Scientist: The target is the cadmium efflux system accessory protein from Kurthia.

Target sequence: MAESVCHTDVHVNHHLHISNDTIHKMAVIFKALADPTRLKIIYALVQEKKLCVCEIAQIINSSNATASHHLNYLKEQKLATSERIGKQIYYEIADFHVRQLIEIAQVHSEEDQLV

Starting binder: SDDEFIEYFIQIFADVLVFREEDDTDRIIAFVRMEAKDVKMSDEDTARAAARVVEIAQRKLREARQ

A model of the two together, with the target as the first chain:
């Protein structure tokens, strides 16, 4: 019986219950998070809830300009939100799902595949 | 005060625009309006902040490119 080779008439039913629009939006999210500096920022916001530009700059060991750029990029991708508190602008993660995404990625990354 | 916040706002977003090398006046104004809305800045303060961000970012980019 000849099996295991893809043929032009393969009868494997794959039912993708996801729109192309949703797939594209998911890809945008992962592209935004693929930068280690942006990952550090999001992780810090998950841990600390709200942080201003200066605090983020210290955490990532970068300038205020660099921190501001990354924070605004994350906000443009709807991964973070901002608000005025007193005389400063504070950022936080956009919602609970962003928190879950980061926590799951951390758990997976810390799984010991080699001992 | 609000004036102290507005100066902070101007500095933050001028730096972002310089980092991005964005010097188009209309794009800078649109960006500042979006950010000002998120922090509930008045229309009057937004217009003044946008004018200042345009001037600062365009000046810094001209200086950096010499």

Colleague: The structures are models, so every effect on binding is a prediction rather than a measurement.

Scientist: The first round is E35→P, in the binder's second helix, where the glutamate forms a salt bridge with target K75. What happens?

Colleague: It is computed to be strongly unfavorable, and no reliable bound arrangement emerges. Proline removes the charge and lacks a backbone NH, so it probably disturbs the helix.

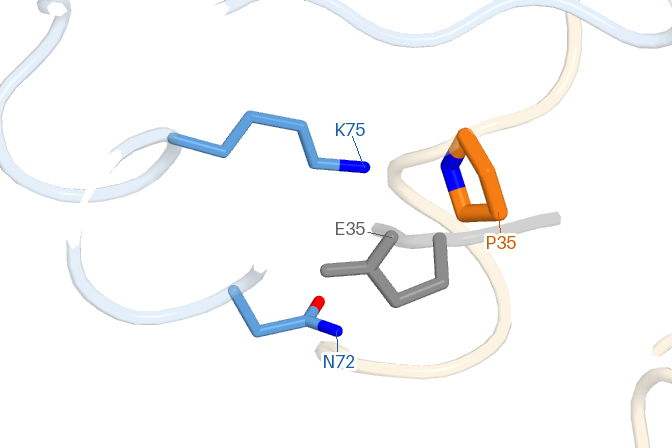
E35→P overlaid on the earlier pose near target N72 and K75, with the old side chain gray, the new one orange and target residues blue. Dashes in these pictures mark polar contacts in a single prediction; the description keeps to bonds found in a majority of the models.

Scientist: What about R20→L/E35→W? Besides E35, this replaces a first-helix arginine that packs against and hydrogen-bonds to target H69 and pairs with target E76.

Colleague: The pair underperforms badly in silico, leaving the binder's placement uncertain. Two salt bridges give way to hydrophobic groups, and either could be responsible.

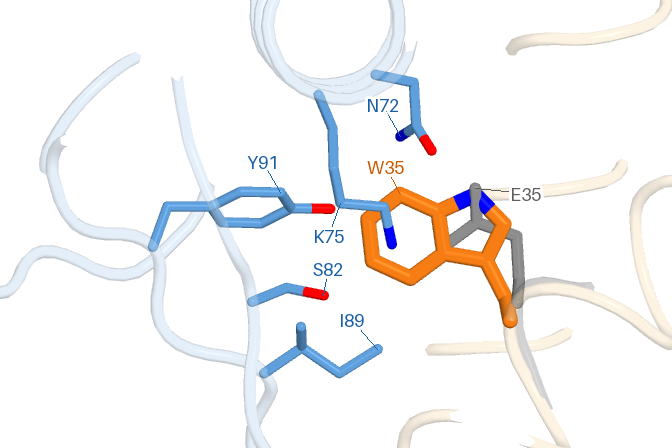
E35→W overlaid on the earlier pose near target N72, K75 and Y91.

Scientist: And F5→L? That first-helix ring rests against target R84, K87, Q88 and I89.

Colleague: It is predicted to destabilize the complex severely, with no dependable pose. Leucine is still hydrophobic, so the ring's size and flat face seem to matter.

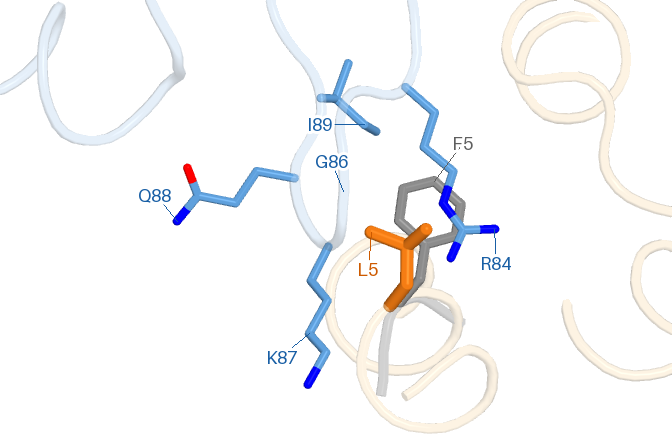
F5→L overlaid on the earlier pose beside target R84, K87, Q88 and I89.

Scientist: Next is F19→N/R20→L. Binder F19 lies against target T66 and H69, beside R20's contacts.

Colleague: That is computed to be unfavorable. No pose is trustworthy, though weakening two neighboring contacts with target H69 is a plausible cause.

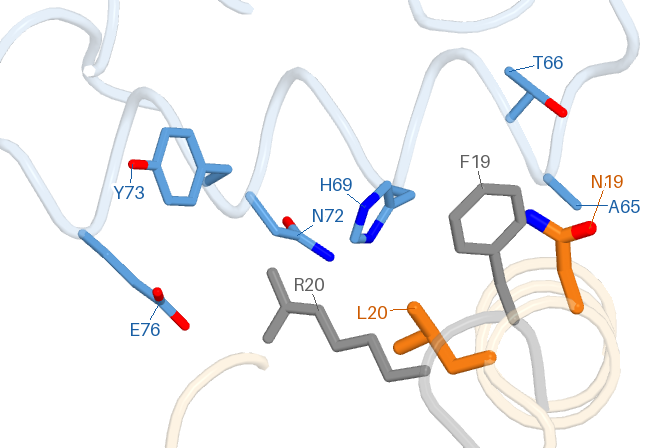
F19→N/R20→L near target T66, H69 and E76.

Scientist: How does S1→W/R20→S fare? The binder's terminal serine only grazes target R84 and K87.

Colleague: It underperforms by a wide margin in silico, without a settled pose. Serine at 20 probably cannot reach target E76, but the tryptophan may contribute too.

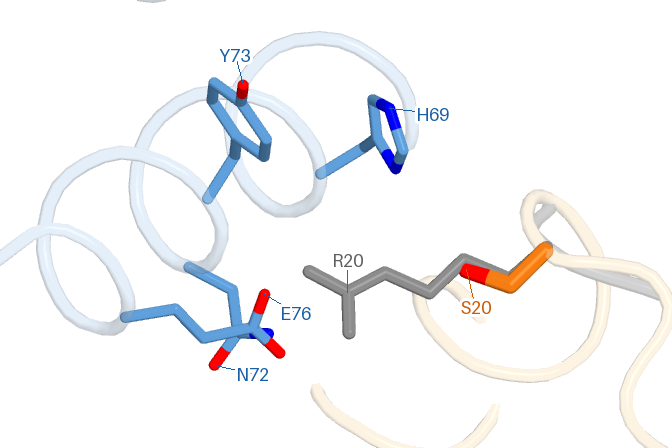
R20→S near target H69 and E76.

Scientist: Now D2→E/V39→A. Binder D2 pairs with target R84, while V39, in the second helix, touches target R84 and I89.

Colleague: The replacements are predicted to destabilize the complex, and the docking is uncertain. Alanine may leave a gap, or the longer acid may pair less well.

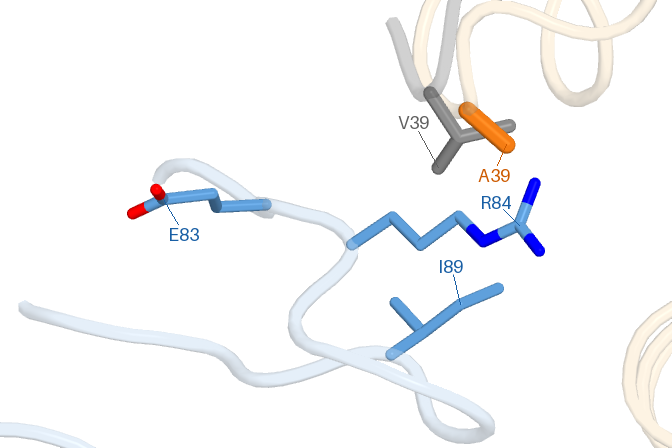
V39→A near target E83, R84 and I89.

Scientist: Then E4→L/R20→K? Binder E4 packs against target K87 and forms a salt bridge with it.

Colleague: This is computed to be highly unfavorable, with no convincing pose. Leucine cannot form that bridge, and lysine keeps arginine's charge without its flat hydrogen-bonding head. Either could matter.

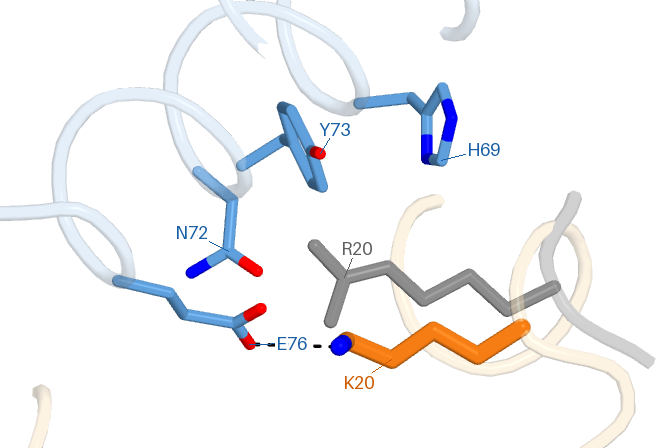
R20→K near target H69 and E76.

Scientist: What of F5→L/F13→E? Both binder rings touch target I89.

Colleague: The variant underperforms heavily in silico and cannot be placed reliably. A charge beside target I89 looks unsuitable, but F5→L already does comparable harm alone.

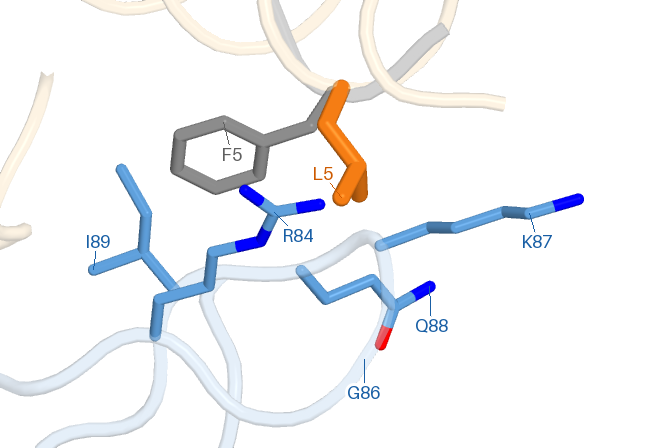
F5→L overlaid on the earlier pose near target R84, K87 and I89.

Scientist: Consider F9→Y/E35→F. Binder F9, in the first helix, only brushes target I89, and E35 pairs with target K75.

Colleague: Together they are predicted to destabilize the complex greatly, and no clear pose appears. A ring at 35 may be a poor substitute for a polar partner to the lysine, though the tyrosine could share the blame.

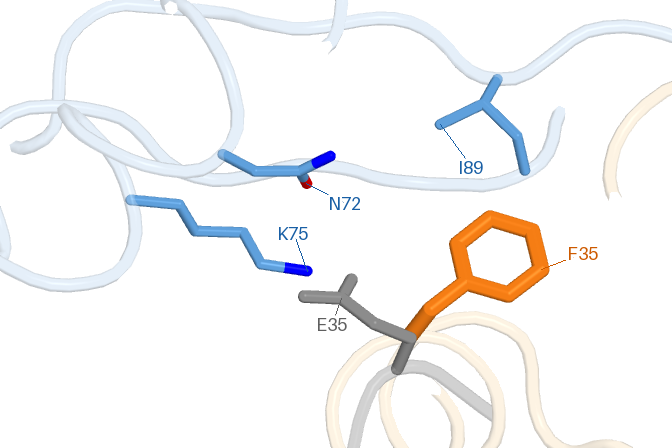
E35→F near target N72, K75 and I89.

Scientist: What does E35→N do to that pairing with target K75?

Colleague: It outperforms the starting binder in silico and becomes the best design so far. N35 hydrogen-bonds to target K75, and binder D38 now packs against that lysine while keeping its salt bridge. Perhaps one acid suffices, with a short amide fitting better beside it.

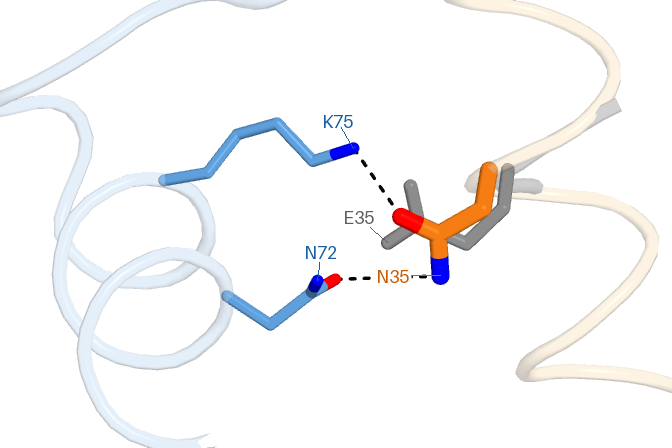
E35→N beside target N72 and K75.

Scientist: With N35 carried forward, what about F5→Q, replacing the ring against target R84 and K87 through I89?

Colleague: It is computed to be very unfavorable, with no credible pose. Like leucine, glutamine lacks the broad aromatic face this patch seems to need.

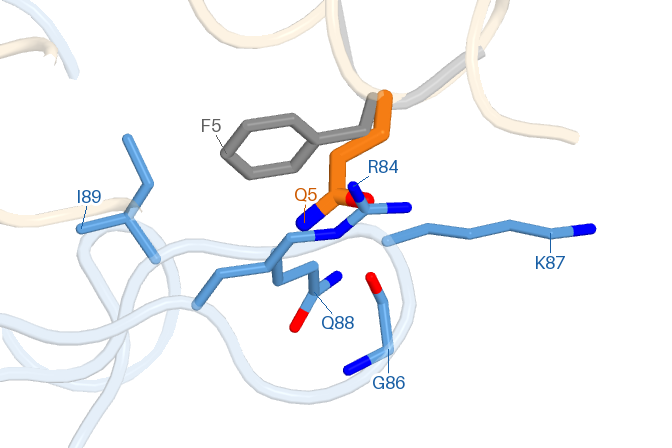
F5→Q overlaid on the earlier pose beside target R84, K87, Q88 and I89.

Scientist: Next, F19→M/N35→Q changes the ring on target T66 and H69 and the amide bonded to target K75.

Colleague: It underperforms the best design so far in silico. M19 keeps both contacts and adds target A65, and Q35 still hydrogen-bonds, but binder D38 no longer packs against target K75. The longer amide may interfere, or methionine may fit less snugly.

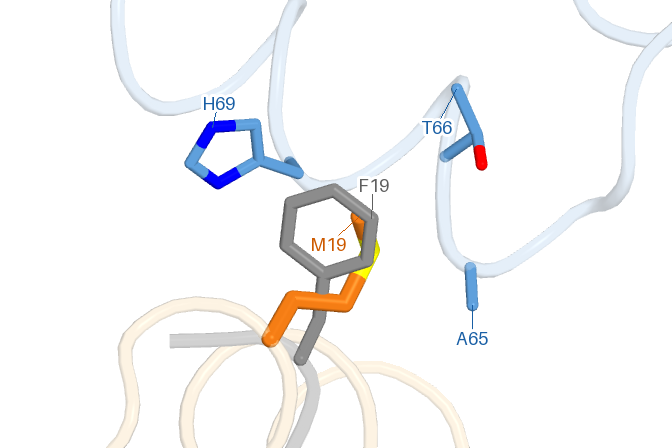
F19→M near target A65, T66 and H69.

Scientist: And S1→T/F5→N, at the binder's lightly touching tip and the ring beside target R84 and K87?

Colleague: The prediction is that they sharply destabilize the complex, leaving the pose unresolved. Losing the ring is the likelier cause, given the other replacements at 5.

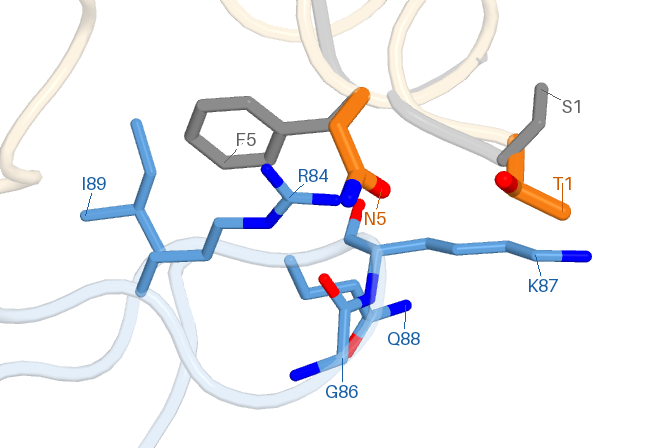
S1→T/F5→N overlaid on the earlier pose near target R84, K87 and I89.

Scientist: How about Y8→N/I10→V, both in the first helix? Y8 leans on target Q88 and I89, while I10 has no consistent target contact.

Colleague: The pair is computed to be favorable, and both are kept. N8 hydrogen-bonds to the backbone of target K87, while V10 stays out of contact. Binder F9 and I12 gain packing on target I89, and binder F31 on target N72. However, binder V16 stops packing against target H69, and R20 loses its packing and hydrogen bond there. The smaller N8 may let the helix resettle, but neither replacement is isolated.

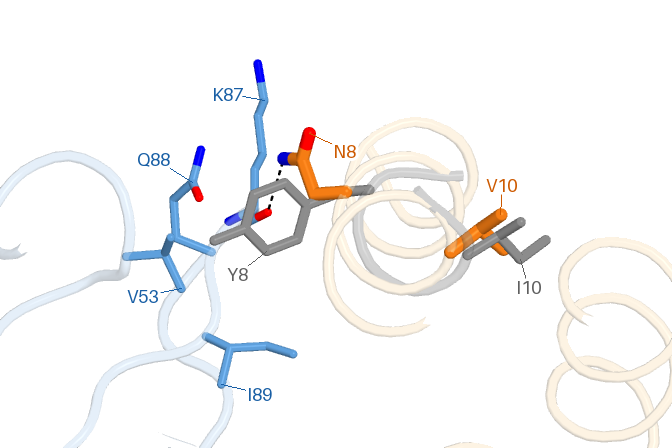
Y8→N/I10→V with target V53, K87, Q88 and I89.

Scientist: From there, I12→S/N35→Q? Binder I12 now touches target V53 and I89, and N35 bonds to target K75.

Colleague: That is predicted to destabilize the complex. S12 only skims target V53 and S68. Q35 keeps the hydrogen bond, but binder F31 loses target N72. Serine is probably too short, although glutamine at 35 may also cost something.

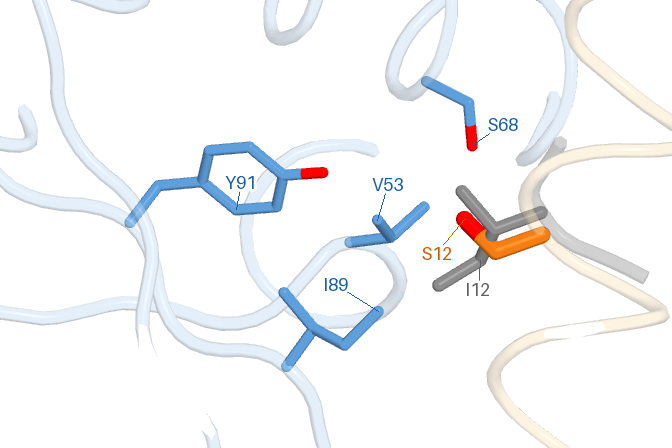
I12→S near target V53, S68, I89 and Y91.

Scientist: What about F19→H? In this design the ring packs against just target H69.

Colleague: It is computed to be roughly neutral, so F19 stays. H19 keeps the packing and adds a hydrogen bond to target H69. That bond may merely offset the cost of stripping water from a more polar ring.

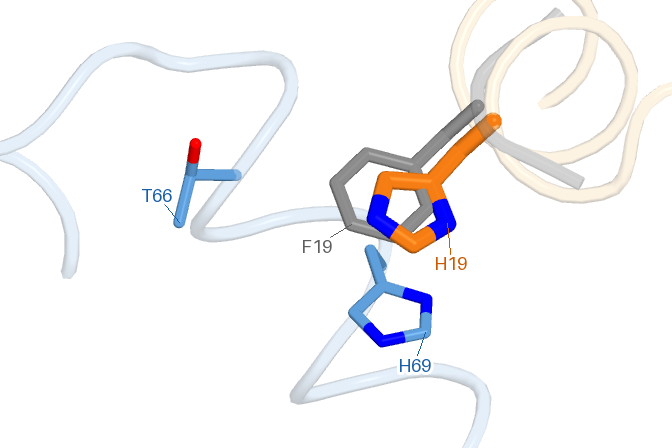
F19→H beside target T66 and H69.

Scientist: Now I12→Q/K37→R. Binder I12 contacts target V53 and I89, while K37, in the second helix, has no lasting contact.

Colleague: This outperforms the best design so far in silico, and both carry forward. Q12 still packs against target V53 and hydrogen-bonds to target Y91, while R37 stays out of contact. Binder V16 and R20 recover their contacts with target H69, though binder F9 loses its packing on target I89. Glutamine plausibly offers reach that serine lacks, plus a polar tip, but R37 could help indirectly.

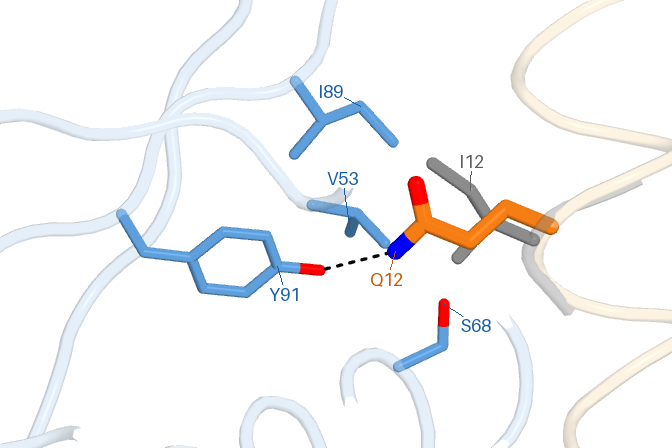
I12→Q near target V53, S68, I89 and Y91.

Scientist: And F9→Y on its own, where the ring scarcely meets target I89?

Colleague: It is computed to be unfavorable, so F9 stays. Y9 packs against target I89 and binder V39 gains contact with target R84, so the contacts don't explain the decline.

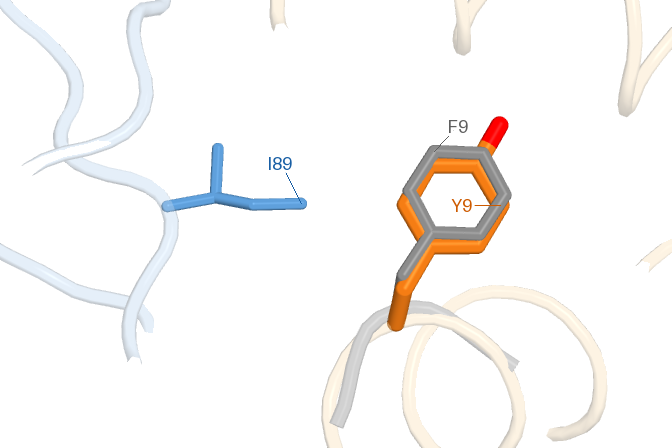
F9→Y beside target I89.

Scientist: Which design is best overall?

Colleague: The one carrying Y8→N/I10→V/I12→Q/E35→N/K37→R. It far outperforms the start in silico, with a confidently modeled interface.

Final binder: SDDEFIENFVQQFADVLVFREEDDTDRIIAFVRMNARDVKMSDEDTARAAARVVEIAQRKLREARQ

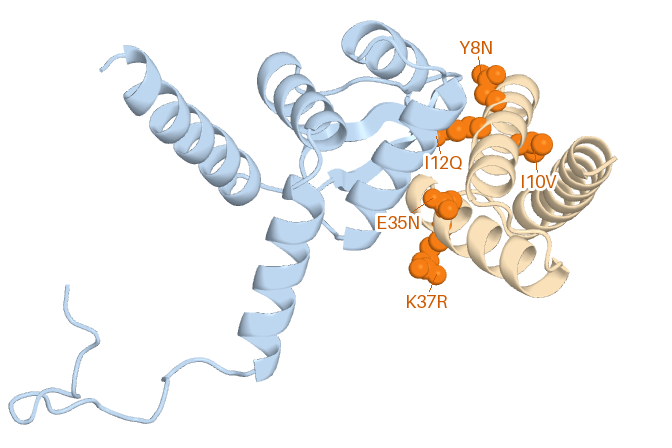
The whole final complex, with the target pale blue, the binder pale orange and side chains that differ from the start as orange spheres.

Scientist: So what does this target want from a binder?

Colleague: The predictions favor phenylalanine at binder position 5, against target R84 and K87 through I89, with F13 and V39 also covering target I89. Around that patch, binder D2 and E4 pair with target R84 and K87. Binder V16, a phenylalanine or histidine at 19, and R20 meet target H69, with R20 also reaching target E76. Every variant lacking that arginine is predicted to do worse, though each carries a second replacement.

They also favor well-placed amides on the binder: asparagine at 35 beside D38 for target K75 and, with less certain individual credit, asparagine at 8 for the target K87 backbone and glutamine at 12 for target V53 and Y91. They disfavor leucine or amides at 5, tyrosine at 9 and proline at 35. On evidence from paired replacements only, they also argue against serine at 12 and aromatic rings or glutamine at 35.